The target was holo-[acyl-carrier-protein] synthase from Alphaproteobacteria, the enzyme that attaches a phosphopantetheine arm to acyl carrier protein. The site spanned helices, strands and loops, mixing small nonpolar patches with charged side chains.

Target sequence: MNPVGLGFDLVDLERFRLLYGDSDPDTLCRVFTPHELEVTAAGADRWHRLAARWAVKEAVLKVLGGMQDGMSWTDIELRTAPDGSPSVKLHRGASAKAQSLGITSWLVSISHTDNTVGAVTIGAST

Starting antibody Fv, heavy and light variable domains: VH: QITLKESGPTLVKPTQTLTLTCTFSGFSLSDGGRGISWIRQPPGKALEWLALIYGLGYKYNNPSLKSRLTVTKDTSKNQVVLTMTNMDPVDTATYYCARRDYNYSFDYWGQGTLVTVSS VL: DIQMTQSPSSLSTSVGDRVTITCRASQGIMNWLAWYQQKPGKAPKLLIYEANKLQSGVASRFSGSGSGTDFTFTISSLQPEDVATYFCQQAEWSRSTFGQGTKLEIK

The two are predicted to dock like this:
């Protein structure tokens, strides 16, 4: 495994909730995939889990060099295995950009406090 | 056990509207993360994805057909309905409904229903 | 849209042979690729998802590999019941694109 780039982002949970907590479904769909919205729809910690997905999207975008033509936020998707382990899935323009950079895999780690979510990603070549 | 079944007319005339119903059992769209898609296959040709609806009501249509397609659901009846307007003989195909799994593959399919469009 | 190109379009080989079918995406799709088997008059059956993961209940002679744009589907030892058409699918959260298919026959 050879690292190609590293990205890091912090999300303030109270600010995230104030800015996006009352967003309608159409607004949220511009950022989150239907799968991300469906799997976070229930539970008291919904906004922690959405903020985690946002932090990952921002961290990945830093590795890809910023938002570019043909990309959208829904191209960067956080998935969670049954054991809770996170993984990054890219679609469409984000996937094409990662390939052009030689990235074939992603490492991701997420941590939070009561008020902050942080995400670190590494795009790597095999 | 998970099953899906397509129902509706097998013969339609050009310009008519096709309405197909997918009835499924063994899972619910309210469980989240899964969807129902409509996919068609003209005789001897490749599969063509038509539409998708998720449990929370997010829906997507094939862009080349988007003005002709409407997909709706009734979660309490475990049904998804496809409506396709202005049918033409080139739309003759076997129409499938299939479950879209968490990994975005189609893990369960209905048996399909052949819809013939002719005068 | 992402185009999926399969090769070969048809293949005739013998029982016990190793079969290889390829699928190429017009742009990078990571491991978002599935493989299906379709027998005449039947619906497709999912064999492989996420490029290399075997669906539950599928025989271990089926396998997949690749990432990015180039993907390979393999049958390690062809059985008579494997006569079918095989399709790849680019899998994403909304739309999907299918390859044109590879018809597999026994000599």
């Amino acid at each position: 495994m050879n690292p190609v780039g590293l990205g890091f982002d912090l999300v303030d949970l109270e600010r995230f909730r104030l800015l996006y907590g009352d967003s309608d479904p159409d607004t949220l769909c511009r950022v989150f995939t239907p799968h991300e919205l469906e799997v976070t729809a229930a539970g008291a910690d919904r906004w922690h889990r959405l903020a985690a997905r946002w932090a990952v999207k921002e961290a990945v975008l830093k590795v890809l060099g910023g938002m570019q033509d043909g990309m959208s936020w829904t191209d960067i998707e956080l998935r969670t295995a049954p054991d809770g382990s996170p993984s990054v899935k890219l679609h469409r323009g984000a996937s094409a950009k990662a390939q052009s950079l030689g990235i074939t895999s992603w490492l991701v780690s997420i941590s939070h406090t009561d008020n902050t979510v942080g995400a670190v990603t590494i795009g790597a070549s095999t | 056990q998970i099953t899906l079944k397509e129902s509706g007319p097998t013969l339609v005339k050009p310009t008519q509207t096709l309405t197909l119903t997918c009835t499924f059992s063994g899972f619910s769209l309210s469980d989240g993360g899964r969807g129902i898609s409509w996919i068609r296959q003209p005789p001897g040709k490749a599969l063509e994805w038509l539409a998708l609806i998720y449990g929370l009501g997010y829906k997507y249509n094939n862009p080349s057909l988007k003005s002709r397609l409407t997909v709706t659901k009734d979660t309490s009846k475990n049904q998804v309905v496809l409506t396709m307007t202005n049918m033409d003989p080139v739309d003759t195909a076997t129409y499938y409904c299939a479950r879209r799994d968490y990994n975005y593959s189609f893990d369960y399919w209905g048996q399909g229903t052949l819809v013939t469009v002719s005068s | 849209d992402i185009q999926m190109t399969q090769s070969p379009s048809s293949l005739s080989t013998s029982v016990g042979d190793r079969v290889t079918i390829t699928c190429r995406a017009s742009q990078g799709i990571m491991n978002w690729l599935a493989w299906y088997q379709q027998k005449p008059g039947k619906a497709p059956k999912l064999l492989i998802y996420e490029a290399n993961k075997l669906q539950s209940g599928v025989a271990s002679r089926f396998s997949g590999s690749g990432s990015g744009t180039d993907f390979t589907f393999t049958i390690s030892s062809l059985q008579p019941e494997d006569v079918a058409t095989y399709f790849c699918q680019q899998a994403e959260w909304s739309r999907s694109t299918f390859g044109q298919g590879t018809k597999l026959e026994i000599k």

Every structure here was predicted, and every effect came from comparing computed interfaces rather than from measurement. Numbering runs sequentially along each chain. Antibody residues are marked heavy or light, and unmarked residues belong to the target. Each mutant was made from and compared with the reference, the best design up to that point.

The first mutant changed light tryptophan 93 to glutamine and light serine 94 to glutamate, both in CDR-L3. The tryptophan had rested against Thr33, Pro34, Thr74, His91 and Arg92 and hydrogen-bonded to the Thr74 backbone, while the serine had bonded to Arg92. Against the starting reference, this mutant was predicted to bind far more weakly. It could not be placed reliably, so its new contacts were unknown. Glutamine probably could not replace the broad indole surface, though either edit could have been responsible.

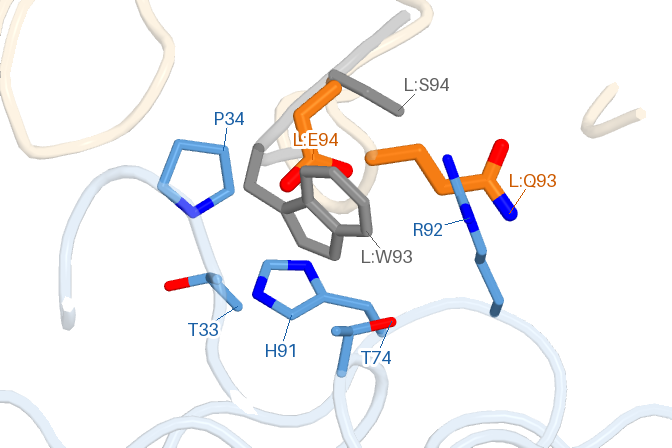
Light tryptophan 93 to glutamine and serine 94 to glutamate, overlaid on the reference pose near Pro34, Thr74 and Arg92, with old side chains gray, new ones orange and target residues blue. Here and below, any dashes link polar atoms that lie close in one sampled model; a bond that most other predictions lack is treated as absent in the text.

The next edits were heavy tyrosine 104 to tryptophan in CDR-H3 and light glutamine 27 to alanine in CDR-L1. The tyrosine had hydrogen-bonded to Glu77 and Arg79 and lain against Glu77 and His91. The glutamine had bonded to the Arg92 backbone and touched Ala96. Predicted binding strength shrank sharply, and no dependable pose emerged. Tryptophan is bulkier and lacks the hydroxyl, and alanine has no side-chain amide, so both edits may have cost hydrogen bonds.

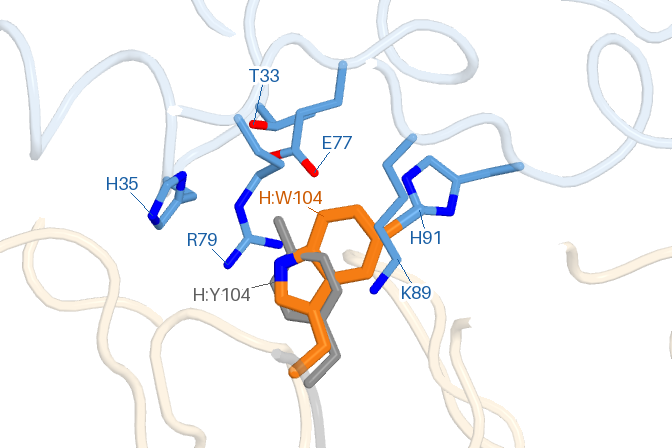
Heavy tyrosine 104 to tryptophan, beside Glu77, Arg79 and His91.

Heavy tyrosine 54 to valine, in CDR-H2, was paired with heavy tyrosine 104 to glycine. The former ring had leaned on Pro34, and the latter had met Glu77, Arg79 and His91. Modelled target binding was greatly diminished, and the complex was too uncertain to read. Removing both rings plausibly left gaps, and glycine may also have loosened CDR-H3.

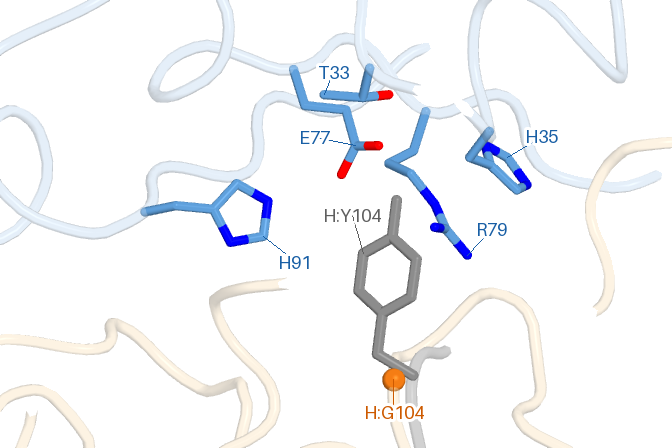
Heavy tyrosine 104 to glycine, overlaid on the reference pose near Glu77, Arg79 and His91.

Another mutant combined heavy tyrosine 54 to histidine, at the Pro34 contact, with light asparagine 31 to threonine, at a CDR-L1 position that had only grazed Lys89. The pair amounted to a large downgrade in predicted binding, with no trustworthy placement. A smaller, more polar ring may have suited proline's nonpolar surface less well, or threonine may have disturbed its loop.

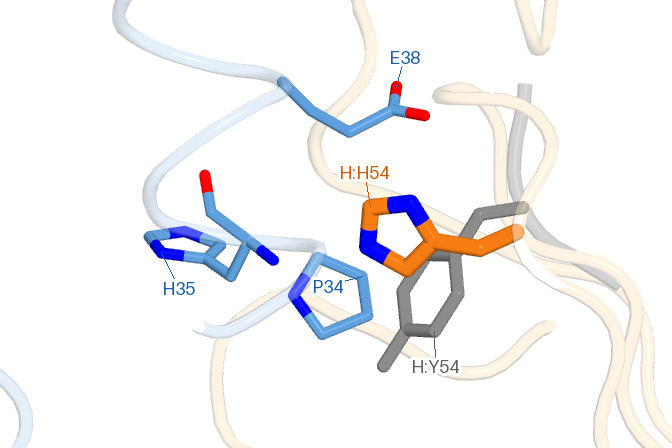
Heavy tyrosine 54 to histidine, overlaid on the reference pose near Pro34, His35 and Glu38.

Heavy tyrosine 104 to phenylalanine came with light arginine 95 to tyrosine in CDR-L3. The original tyrosine had bonded to Glu77 and Arg79, and the arginine had sat near the similarly charged Arg92. Compared with the reference, the mutant was expected to bind much more weakly, and its pose was unresolved. Any relief of charge repulsion was apparently outweighed, perhaps because phenylalanine keeps the ring but lacks the hydrogen-bonding hydroxyl.

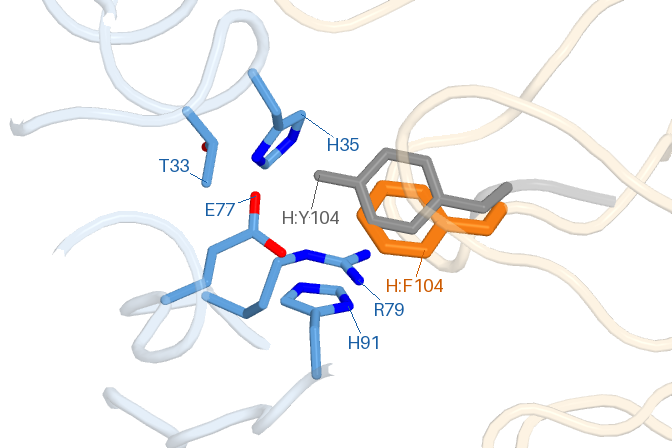
Heavy tyrosine 104 to phenylalanine, with Glu77, Arg79 and His91.

Heavy tyrosine 104 to lysine, again beside Glu77, Arg79 and His91, was tried with light alanine 91 to serine, a CDR-L3 position without consistent target contact. Computed binding strength fell steeply, leaving no reliable contacts to inspect. Lysine could in principle pair with Glu77, but it would bring positive charge near Arg79 and offer His91 no ring.

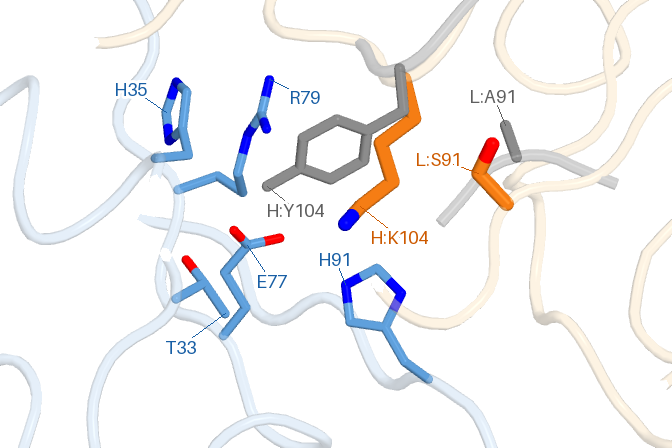
Heavy tyrosine 104 to lysine and light alanine 91 to serine, overlaid on the reference pose near Glu77, Arg79 and His91.

Heavy leucine 29 to isoleucine, in CDR-H1, accompanied light glycine 28 to valine, in CDR-L1. The leucine had just brushed Glu38, while the glycine's backbone had hydrogen-bonded to Ser95 and Gln99. Predicted target binding was severely diminished, and no clear pose was found. A branched valine may have crowded that close approach to the helix, although the isoleucine could also have contributed.

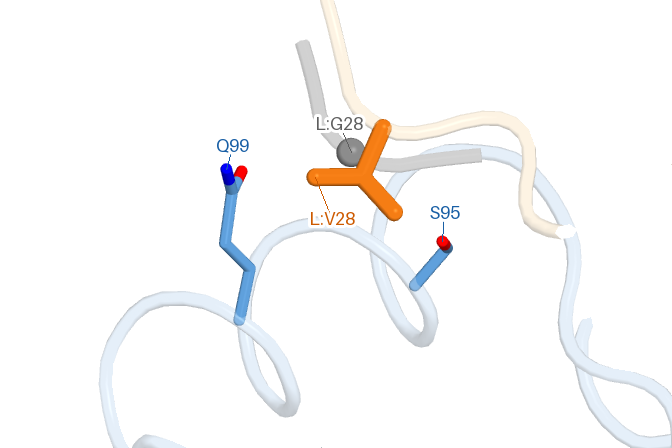
Light glycine 28 to valine, next to Ser95 and Gln99.

In CDR-L3, light glutamate 92 to aspartate was combined with light tryptophan 93 to proline. The glutamate had formed a salt bridge with Arg92, and the tryptophan had covered the patch around Pro34, Thr74 and His91. This was a major downgrade to modelled binding, without a credible pose. Proline both removes the indole and restricts the backbone, which could have reshaped the loop.

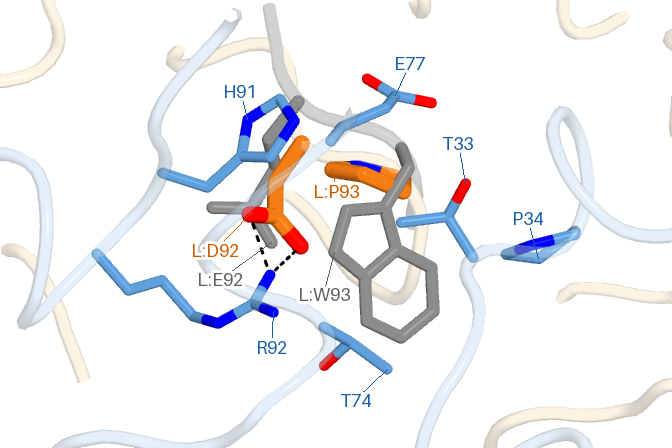
Light tryptophan 93 to proline and glutamate 92 to aspartate, near Pro34, Thr74, His91 and Arg92.

Light glutamate 92 to aspartate was then paired with heavy tyrosine 58 to phenylalanine in CDR-H2. The glutamate had lain along its salt-bridge partner Arg92, and the tyrosine against Cys29, Pro34 and Leu37. Versus the reference, this mutant was predicted to bind far more tightly, and both edits were carried forward. Phenylalanine kept the ring's contacts and added Glu38, while aspartate kept the salt bridge and now touched His91. Elsewhere, heavy Tyr54 reached Glu38, light Gln27 lost Ala96, and light Met30 lost a backbone bond to Ser95.

The largely nonpolar patch may have preferred a ring without a hydroxyl, or the shorter acid may have fitted more snugly, but neither edit was tested alone. The result also suggested that proline had been the previous mutant's main problem.

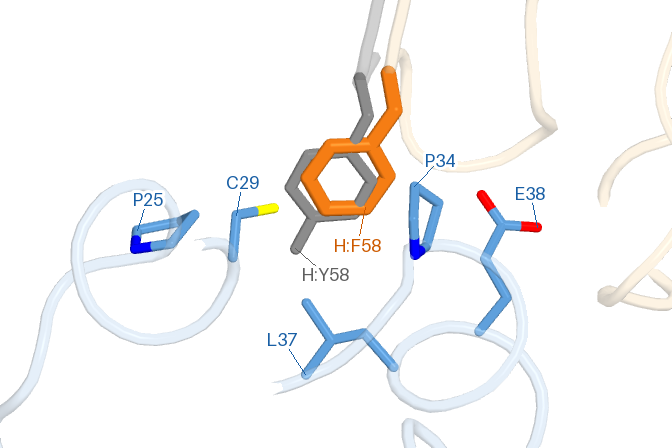
Heavy tyrosine 58 to phenylalanine, among Cys29, Pro34, Leu37 and Glu38.

The new reference received heavy tyrosine 104 to histidine and light tryptophan 93 to aspartate. Both old rings had touched His91, with the tyrosine also bonding to Glu77 and Arg79 and the tryptophan spanning Thr33, Pro34, Thr74 and Arg92. Expected binding strength shrank greatly, and the placement became uncertain. Histidine may have been too short to reach the tyrosine's partners, and a small acid probably left much of the tryptophan's patch uncovered.

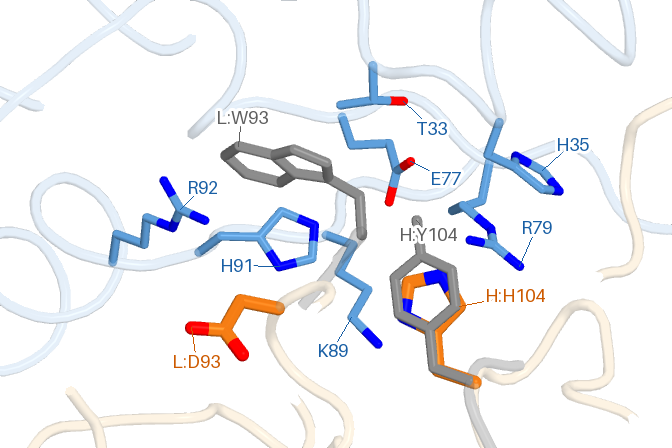
Heavy tyrosine 104 to histidine and light tryptophan 93 to aspartate, overlaid on the reference pose near Glu77, Arg79, His91 and Arg92.

Heavy glycine 33 to valine in CDR-H1 came with light methionine 30 to valine in CDR-L1. The glycine's backbone had bonded to Glu38, and the methionine had stretched along Lys89 and Leu90. Computed target binding was much diminished, and no pose was firm enough to interpret. Valine allows fewer backbone shapes than glycine and reaches less far than methionine, and either limitation might have mattered.

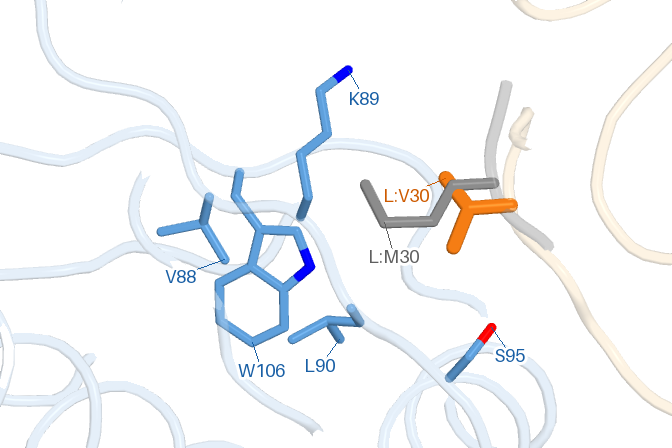
Light methionine 30 to valine, near Lys89, Leu90 and Ser95.

Next came heavy glycine 55 to asparagine in CDR-H2 and light tryptophan 32 to asparagine in CDR-L1. The glycine had made a backbone bond to Glu38, and the tryptophan had rested on Lys89. The pair counted as an upgrade to predicted binding, and this mutant became the reference. Heavy Asn55 kept the backbone bond, while light Asn32 only skimmed Lys89, Leu90 and His91. Light Glu50, in CDR-L2, gained a salt bridge with Lys89, and heavy Tyr104 lost its bond to Arg79. Removing the bulky indole may have let the lysine reach an acidic partner, though the two edits' effects could not be separated.

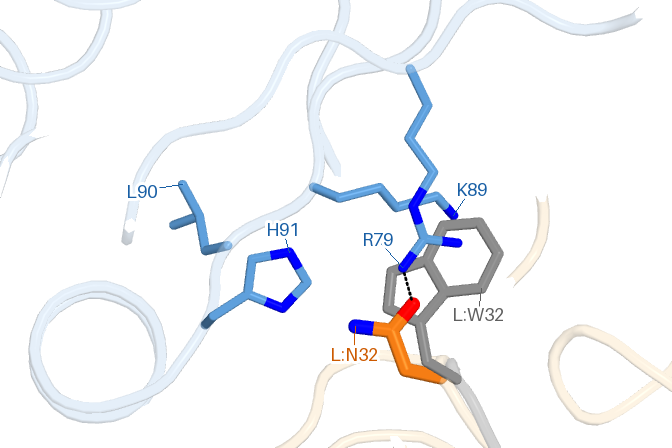
Light tryptophan 32 to asparagine, beside Lys89, Leu90 and His91.

Light glycine 28 to aspartate was tried with light tryptophan 93 to tyrosine. The glycine had bonded through its backbone to Ser95, and the tryptophan had filled its usual patch, bonding to the Thr74 backbone. Against the reference, the mutant was predicted to bind far more weakly. Yet aspartate added a bond to Ser95 and touched Gln99, and tyrosine kept the tryptophan's neighbours while bonding to Thr74 and Arg92. Heavy Tyr102 also settled against Arg79, although heavy Tyr104 lost His91 and light Gln27 lost its bond to the Arg92 backbone. These contacts did not readily explain so large a drop.

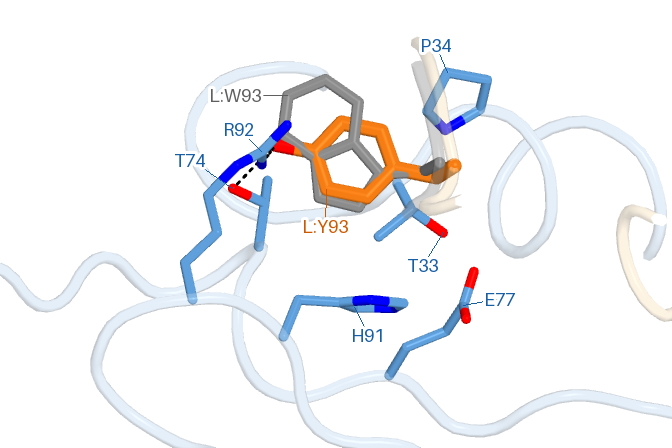
Light tryptophan 93 to tyrosine, among Thr33, Pro34, Thr74, His91 and Arg92.

Heavy aspartate 31 to threonine in CDR-H1 was paired with heavy tyrosine 102 to glutamate in CDR-H3. The aspartate had made no lasting target contact, and the tyrosine only glancing ones with His35, Arg79 and Thr80. Modelled binding strength persisted at about the same level, so the reference stayed. Threonine likewise found no steady partner, and glutamate bonded through its backbone to Arg79, perhaps just offsetting the loss of the ring.

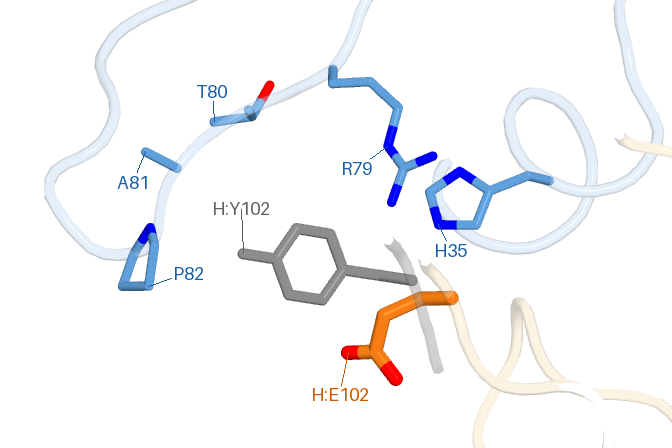
Heavy tyrosine 102 to glutamate, near His35, Arg79 and Thr80.

Heavy tyrosine 102 to glutamate was also combined with heavy asparagine 55 to glycine. The tyrosine had lightly touched His35, Arg79 and Thr80, and the asparagine's backbone had bonded to Glu38. Predicted target binding was enhanced, and both edits were kept. The restored glycine retained the Glu38 bond, while glutamate lay against and hydrogen-bonded to His35, besides making its backbone bond to Arg79. Because the same glutamate had given no net gain with a different partner, the benefit may have come from the glycine or from the combination.

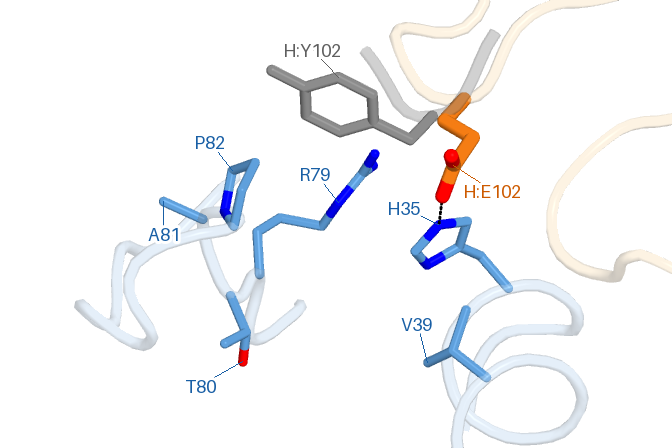
Heavy tyrosine 102 to glutamate, with His35, Val39 and Arg79.

This mutant was the best overall, with a confidently modelled interface and far stronger predicted binding than the start. Its net edits were heavy tyrosine 58 to phenylalanine, heavy tyrosine 102 to glutamate, light tryptophan 32 to asparagine and light glutamate 92 to aspartate.

Final sequence: VH: QITLKESGPTLVKPTQTLTLTCTFSGFSLSDGGRGISWIRQPPGKALEWLALIYGLGFKYNNPSLKSRLTVTKDTSKNQVVLTMTNMDPVDTATYYCARRDENYSFDYWGQGTLVTVSS VL: DIQMTQSPSSLSTSVGDRVTITCRASQGIMNNLAWYQQKPGKAPKLLIYEANKLQSGVASRFSGSGSGTDFTFTISSLQPEDVATYFCQQADWSRSTFGQGTKLEIK

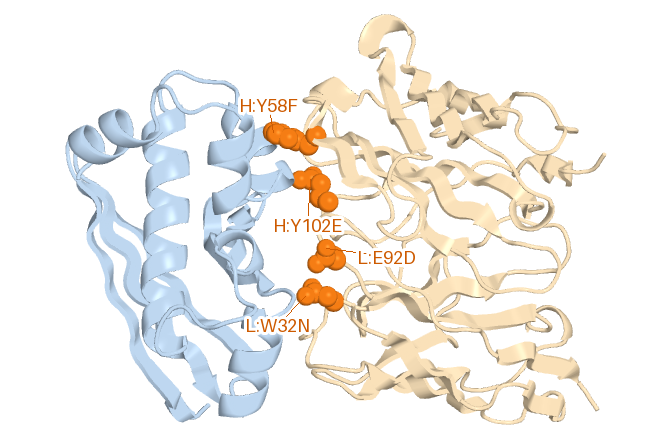
The whole final complex, with the target pale blue, the antibody pale orange and side chains that differ from the start as orange spheres.

The predictions favored aromatic rings around Pro34, supplied by heavy Tyr54, heavy Phe58, heavy Tyr60 and light Trp93, with heavy Tyr104 covering His91 and hydrogen-bonding to Glu77. They also favored acids facing the target's basic and histidine side chains: light Asp92 at Arg92, light Glu50 at Lys89 and heavy Glu102 at His35. A compact amide suited light position 32, where asparagine ultimately bonded to Lys89 and the Leu90 backbone, while the long side chain of light Met30 rested on Leu90. Backbone bonds completed the interface, from heavy Gly33, heavy Gly55 and heavy Leu56 to Glu38, and from light Gly28 and light Met30 to Ser95.

The predictions disfavored every mutant that replaced heavy Tyr104, heavy Tyr54 or light Trp93, even with another aromatic residue. They also disfavored those that added a side chain at light Gly28 or heavy Gly33, or shortened light Met30. Since all edits came in pairs, these cautions were firmest for heavy Tyr104 and light Trp93, where varied replacements with varied partners all gave much weaker predicted binding.